# Mutations in a minibinder against a Microbacterium flavin-nucleotide-binding protein

The target is a flavin-nucleotide-binding protein from an unclassified Microbacterium.

Target sequence: MTRSSAGPGASGAHAFQRLSPAECWRLLADPAIGRLAVTGADGKPDVFPLNVLAHDGALYARSAEGSKLSVIAEHPETAIEIDGEGDDHRWSVVARGTAARLETDVDAATDAEIEASGVLRLASVNSGGKPYVIRLRVVTISGRRIRIRDGGASGATPRTGPIINSERARPPRPIPHHPPPKA

Starting minibinder sequence: SPRALLEELFSPDVVVNMKAAGVKTLKEFIEFAKDYLSFNGVDMEDVDVSEEELQKMFDEVMEKIKKL

Backbone model:
């Protein structure tokens, strides 16, 4: 294989696109589900899902398992990955920085920070007792956009007009043209 | 090197994050720099850099932020 064949394998613009940091921050404007990387007490990697929002260049999150995240203090340098879907693509953002677990009702400065972030308005189910918040102060952010298909409608029925059915007649299955095109 | 890591703060990609964090004062710049160094395994205390040098870096970063 030579460089003369710079087809789909070499074309980031055709398969995926790197996002600028500004685009990454725009994608995080709405809350989303993310995944926090953690170094466990045994030194092994772990991943915790959490509801994430961005505020003032940091990510704030709630987790149903927030009480289990006390180990963040031992290895605070980490990352949160967030992903989502647009009209014809999926995107993924990784924010990297320094994480801390914040507790409400411990001191006024922390309470004010948590309040200002808006993170407590995120849904948090099955959390008993004291709410816990994870804050990641972000120092680097990167992302990718991956084109999925020609549009976001791939899961929709291919019918475009009214469905013409006689009673409970099963519509004929679409007939592929023959022969199938090359992949 | 540790000082080379501080110079990475001038990169356009990092400058955007300082803007997002609302860095407006030397103290806020220094706190961001500490986080950046810490994420890369370096303590600011171990970097031979004066406050005068940090002030110059901050001034340059603020100019870059204005241009975004």
């Amino acid at each position: 294989m030579t460089r003369s064949s710079a087809g789909p394998g070499a074309s980031g613009a055709h398969a995926f696109q790197r996002l600028s940091p500004a685009e990454c921050w725009r994608l995080l404007a709405d809350p989303a589900i993310g995944r926090l990387a953690v170094t466990g007490a045994d030194g092994k990697p772990d991943v915790f899902p959490l509801n994430v929002l961005a505020h003032d260049g940091a990510l704030y999150a709630r987790s149903a398992e927030g009480s289990k995240l006390s180990v963040i203090a031992e290895h605070p340098e980490t990352a949160i990955e967030i992903d989502g879907e647009g009209d014809d693509h999926r995107w993924s953002v990784v924010a990297r920085g320094t994480a801390a677990r914040l507790e409400t009702d411990v001191d006024a400065a922390t309470d004010a920070e948590i309040e200002a972030s808006g993170v407590l308005r995120l849904a948090s189910v099955n959390s008993g007792g004291k709410p816990y918040v994870i804050r990641l102060r972000v120092v680097t952010i990167s992302g990718r956009r991956i084109r999925i298909r020609d549009g976001g409608a791939s899961g929709a029925t291919p019918r475009t007009g009214p469905i013409i059915n006689s009673e409970r007649a099963r519509p004929p299955r679409p007939i592929p043209h023959h022969p199938p095109p090359k992949a | 090197s540790p000082r080379a890591l501080l110079e990475e703060l001038f990169s356009p990609d990092v400058v955007v994050n300082m803007k997002a964090a609302g860095v407006k004062t030397l103290k806020e710049f220094i706190e961001f720099a500490k986080d950046y160094l810490s994420f890369n395994g370096v303590d600011m205390e171990d970097v031979d850099v004066s406050e005068e040098e940090l002030q110059k870096m901050f001034d340059e970063v603020m100019e870059k932020i204005k241009k975004l």

No experiment underlies the structures or binding outcomes described here; all are computed predictions.

1. A20M is predicted to enhance affinity. In helix 2 of the binder, A20 rests against the target's W25 and forms a backbone-to-backbone hydrogen bond with the target's G57. Methionine keeps both interactions, although the binder's V16 loses contact with the target's A22. The gain plausibly arises because a longer, flexible, nonpolar side chain covers the tryptophan ring better than a methyl group can. A20M is carried forward.

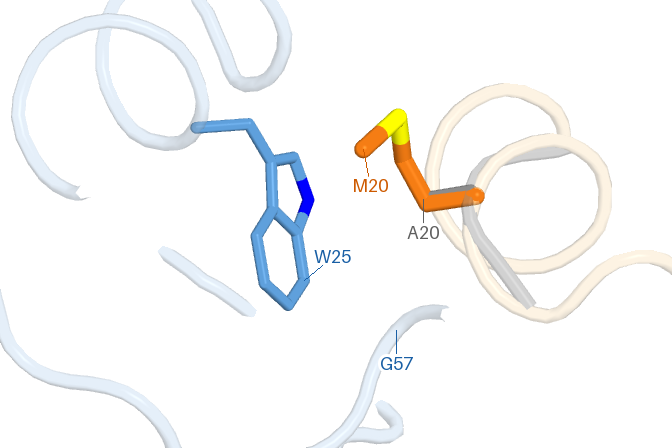
A20M beside the target's W25 and G57, with the old side chain in gray, the new one in orange and target residues in blue. These views use one predicted model apiece and draw its polar contacts as dashes; the text counts only contacts that most of the models share.

2. The computed affinity of P12E/D35S comes out behind that of the best design so far. Binder position 12 has no lasting contact with the target as either residue. In helix 3, serine gives up the salt bridge from D35 to the target's R137 and only grazes the target's T98 and V139. The lost charge pair is a possible cause, but this mutant does not separate the two mutations. Neither is kept.

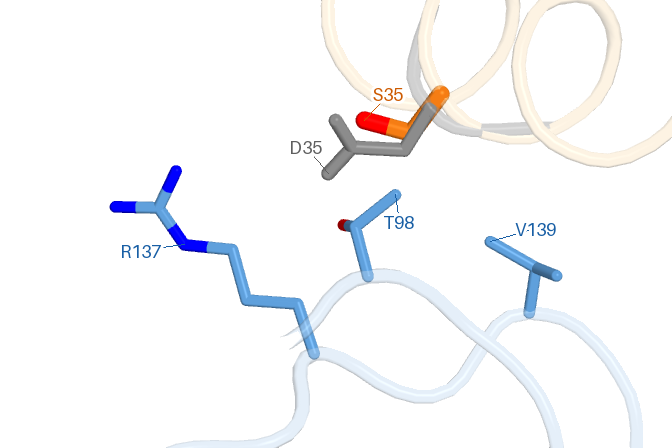
D35S with the target's T98, R137 and V139.

3. Compared with the best design so far, F10S/S38A is predicted to bind better. Binder position 10, in helix 1, makes no persistent contact before or after. In helix 3, alanine replaces the hydrogen bond from S38 to the target's E77 with a glancing touch. That bond therefore seems dispensable, but the contacts do not explain the gain, and neither mutation can be credited alone. Both are carried forward.

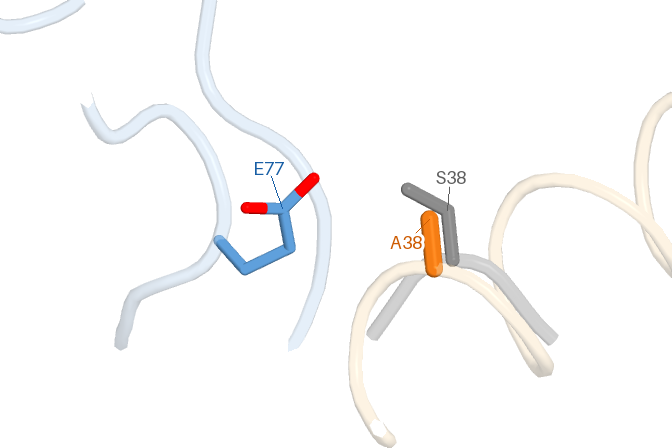
S38A next to the target's E77.

4. V16S is modelled as a strongly affinity-reducing change. The binder's V16 lies against P21 in a target helix, and serine still reaches that residue. A proline ring offers a nonpolar surface, so a small hydroxyl-bearing side chain is probably a poor substitute for the methyl groups of valine. V16 stays.

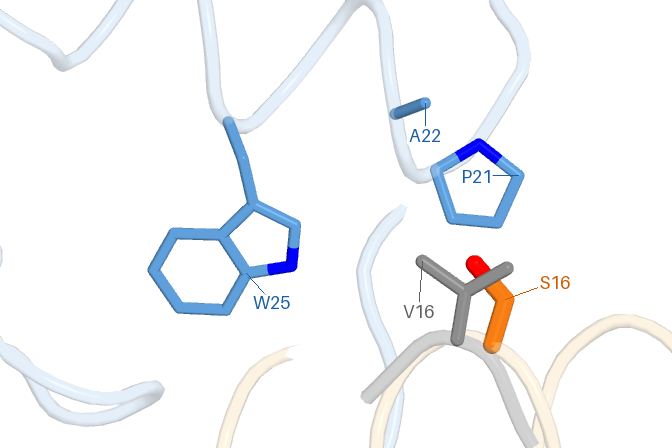
V16S with the target's P21, A22 and W25.

5. In predicted affinity, Y36R/A38L falls far behind the best design so far. The binder's Y36 spans the target's V139 and T140, whereas arginine meets only V139. Leucine at binder position 38 leans on the target's T98 instead of brushing E77, and the binder's F32 loses its contact with V139. Stripping aromatic cover from this target strand may account for the decline, although the bulkier leucine could also contribute. Both mutations are discarded.

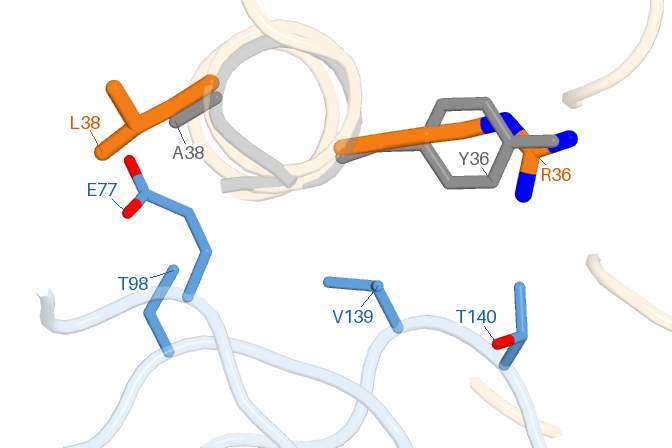
Y36R/A38L with the target's E77, T98, V139 and T140.

6. F39N is computed to bind better than the best design so far. The binder's F39, in helix 3, lies across the target's E77, T78, R96, G97 and V139. Asparagine lets go of T78 and R96, keeps the others and forms a hydrogen bond with the target's T98. The binder's D35 also gains a hydrogen bond to T98. This largely polar patch of strands appears to reward well-placed hydrogen bonds over the wider reach of a phenyl ring. F39N is carried forward.

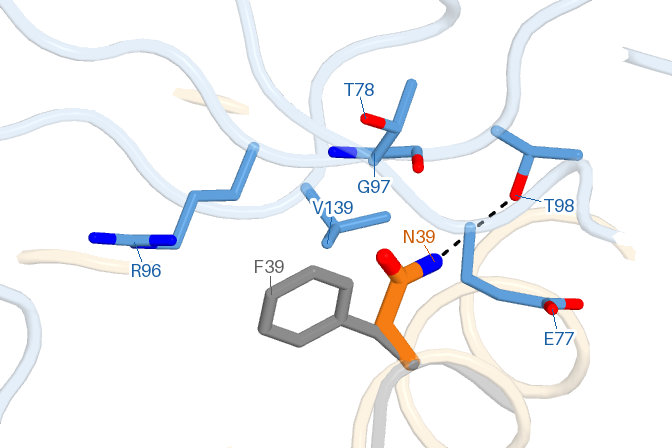
F39N, with the old binder laid onto the new pose, among the target's E77, T78, R96, G97, T98 and V139.

7. D35T is expected to reduce affinity sharply. The binder's D35 now holds both the hydrogen bond to the target's T98 and the salt bridge to its R137. Threonine makes neither and instead sits against the target's V139. Its branched side chain may be unable to present the hydroxyl to T98, and the new contact seems to be little compensation. D35 is retained.

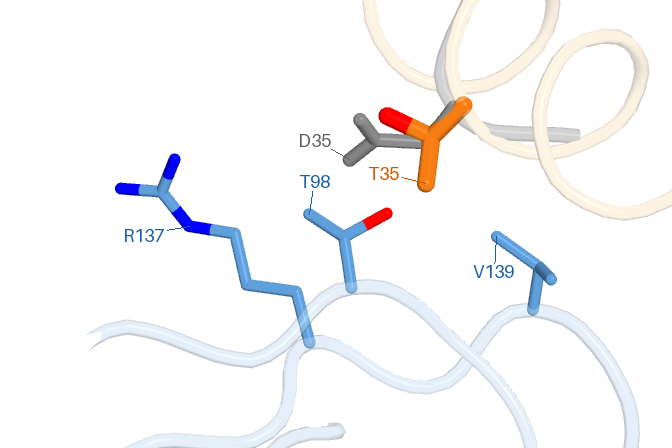
D35T with the target's T98, R137 and V139.

8. The modelled affinity of D35S comes out about even with that of the best design so far. Serine loses the salt bridge to the target's R137 but preserves the hydrogen bond to its T98. Set beside the threonine result, this suggests that the T98 bond matters more than the charge once the binder carries N39. In mutant 2, which still had F39, serine did not form this bond. With no clear gain, D35S is not adopted.

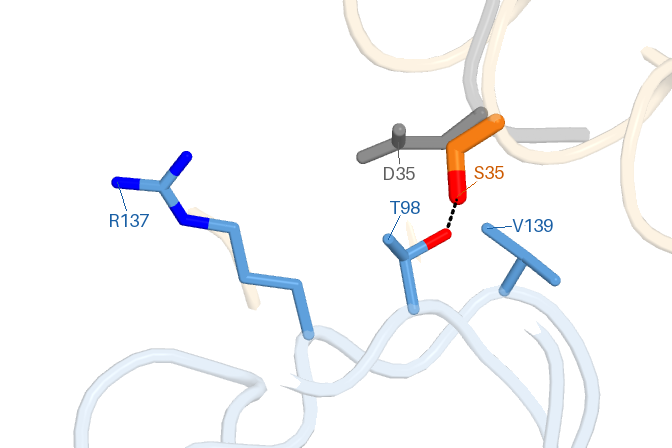
D35S beside the target's T98, R137 and V139.

9. Relative to the best design so far, D35K/N39Q is predicted to bind far worse. The binder's D35 and N39 both hydrogen-bond to the target's T98, but the mutant cannot be placed reliably on the target, so its contacts are unknown. Lysine would bring a positive charge near the target's R137, and the longer glutamine might overshoot T98, though both explanations are conjecture. Neither mutation is kept.

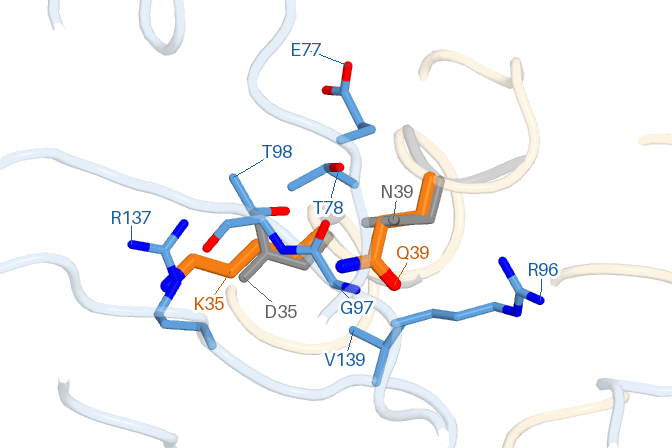
D35K/N39Q laid onto the earlier design's pose, with the target's E77, T78, R96, G97, T98, R137 and V139.

10. P12E is predicted to be affinity-neutral. Neither proline nor glutamate at this position in the binder's helix 2 engages the target consistently. The result points to D35S as the likelier cause of the loss in mutant 2, although the surrounding design has since changed. P12 remains.

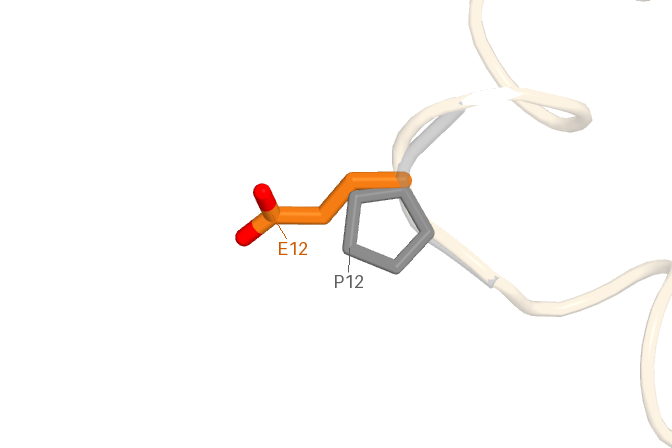
P12E, with the old binder laid onto the new pose and no target residue near enough to be drawn.

11. In computed affinity, M20I trails the best design so far. Isoleucine still contacts the target's W25, but the backbone hydrogen bond to the target's G57 disappears. A side chain that branches close to the backbone may hold the binder's helix away from that loop, where the slimmer methionine lets it approach. M20 is kept.

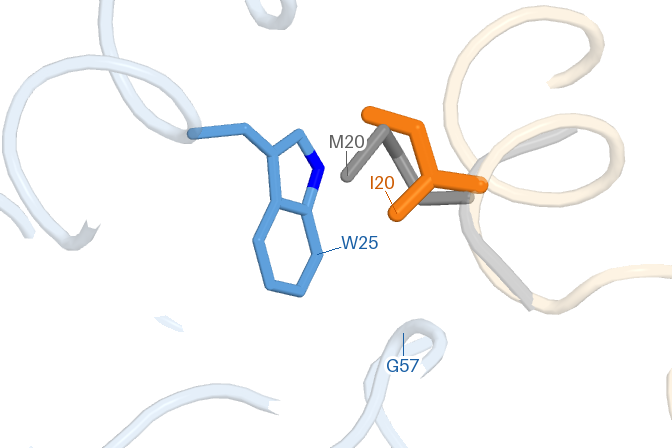
M20I with the target's W25 and G57.

12. E7K/D35S is predicted to bind about as well as the best design so far. Binder position 7, in helix 1, has no stable contact with the target with either charge. S35 again keeps the hydrogen bond to the target's T98 without the salt bridge to its R137. The outcome matches that of D35S alone, so the charge reversal appears to matter little. Neither mutation is adopted.

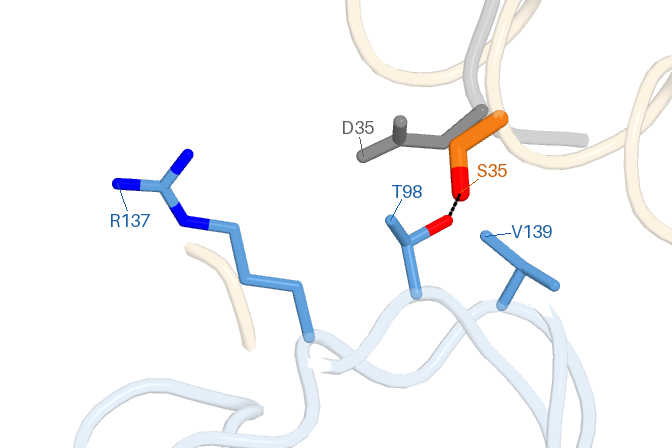
The D35S mutation of E7K/D35S, with the target's T98, R137 and V139.

13. F32Y is computed to be an affinity-reducing change. Tyrosine preserves the contact between the binder's F32 and the target's V139, and adds a hydrogen bond to the backbone of the target's V138. The contacts alone do not explain the loss. One possibility is that taking the hydroxyl out of water and fitting it against the strand costs more than the bond returns. F32 stays.

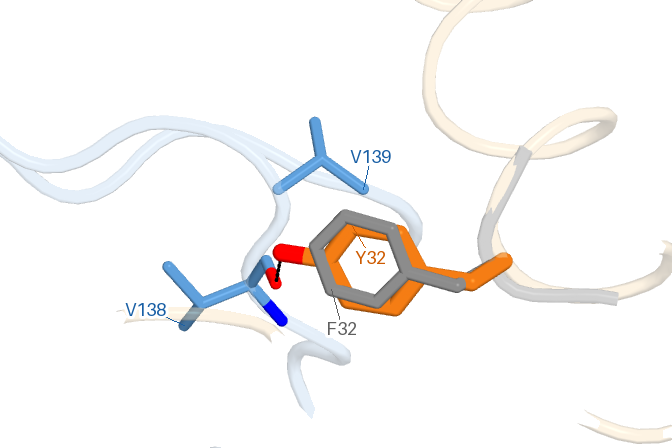
F32Y with the target's V138 and V139.

14. The predicted affinity of E8W/F32Y ends up far behind that of the best design so far. Binder position 8, in helix 1, forms no lasting contact as either residue. Y32 rests on the target's V139 and hydrogen-bonds to the backbone of both V138 and V139, while the binder's D35 loses its bond to the target's T98. That loss may explain why the drop exceeds that of F32Y alone, with tryptophan presumably acting indirectly. Both mutations are dropped.

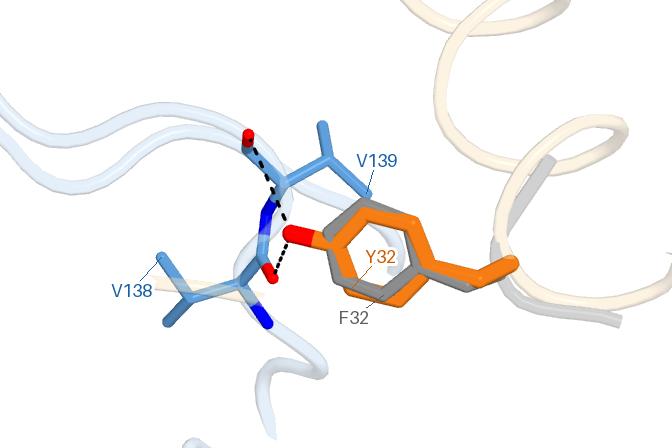
The F32Y mutation of E8W/F32Y, with the target's V138 and V139.

15. Against the best design so far, M20N is modelled as binding far worse. Asparagine retains both the contact with the target's W25 and the backbone bond to its G57, so the difference probably lies in the nature of the contact. A short polar amide is less suited to covering an indole ring than the nonpolar chain of methionine. The mutation is not kept.

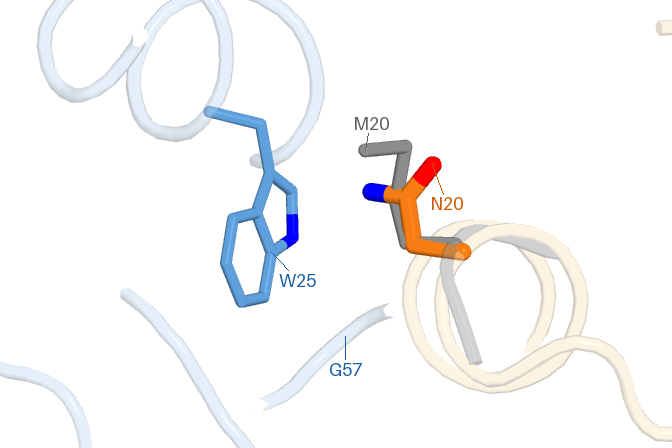
M20N with the target's W25 and G57.

16. M20L is predicted to lower affinity greatly. Like isoleucine, leucine touches the target's W25 but forfeits the backbone bond to its G57. Hydrophobicity alone thus seems insufficient, and the site appears to prefer an unbranched chain. The contacts do not show why leucine fares worse than isoleucine. The binder keeps M20.

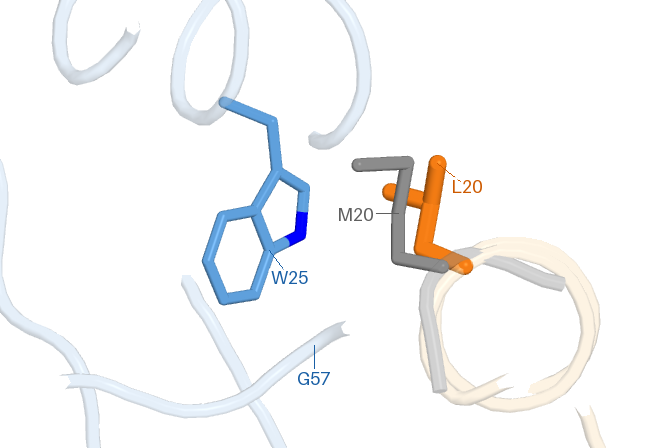
M20L with the target's W25 and G57.

17. The expected affinity of V16L comes out behind that of the best design so far. Leucine maintains the contact with the target's P21 and extends to its A22, yet the added reach brings no benefit. Together with V16S, this suggests that the position needs a compact nonpolar residue, with extra bulk less costly than a small polar side chain. V16 is retained.

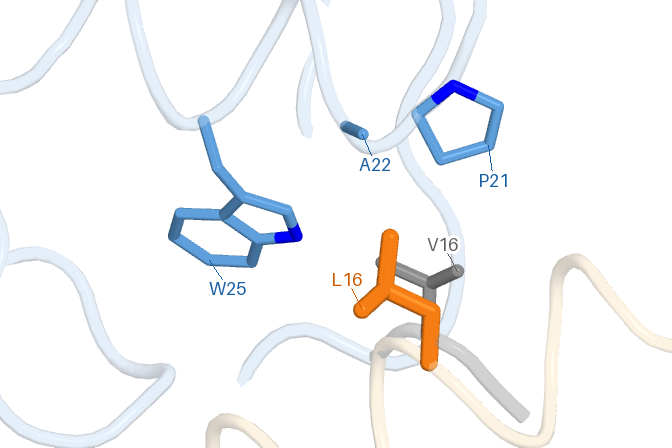
V16L with the target's P21, A22 and W25.

The best design overall is mutant 6, which carries F10S/A20M/S38A/F39N. It is predicted to bind far better than the starting design, and its interface is modelled with confidence.

Final sequence: SPRALLEELSSPDVVVNMKMAGVKTLKEFIEFAKDYLANNGVDMEDVDVSEEELQKMFDEVMEKIKKL

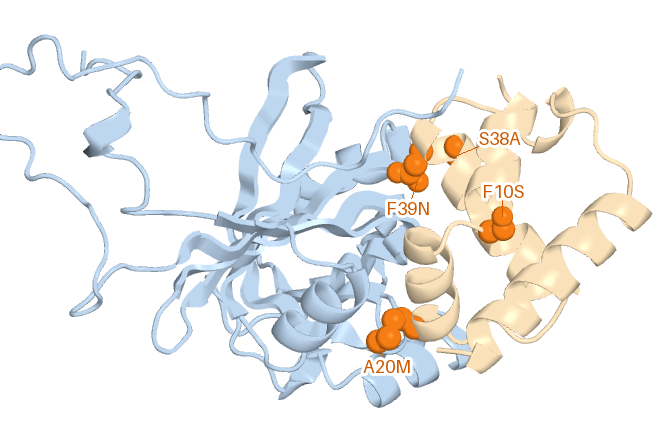
The whole final complex, with the target in pale blue, the binder in pale orange and the side chains that differ from the start as orange spheres.

The predictions favor a binder that engages this target through helices 2 and 3. On helix 2, D13 and V16 meet the target's P21, and compact, nonpolar valine is preferred to serine or leucine at position 16. The binder's N17 hydrogen-bonds to the target's W25 and V139 backbone, although neither N17 nor D13 is varied here. Position 20 does best with methionine, which is long, nonpolar and unbranched, and which covers the target's W25 while preserving the backbone bond to its G57.

On helix 3, the predictions favor aromatic residues around the target's V139 and short hydrogen-bonding residues at its T98. The binder's F32 and Y36 supply the rings, though the evidence for Y36 comes only from a double mutant. N39 and either aspartate or serine at position 35 supply the hydrogen bonds, and in that setting the salt bridge to the target's R137 appears optional. Alanine suffices at position 38.

The changes to avoid, by the same predictions, are polar or branched residues at binder position 20, polarity or added bulk at 16, a ring hydroxyl at 32, and anything that breaks the hydrogen bonds to the target's T98. The pairs that place a positive charge at binder position 35 or 36 are also strongly disfavored, although the charge itself is not isolated as the cause.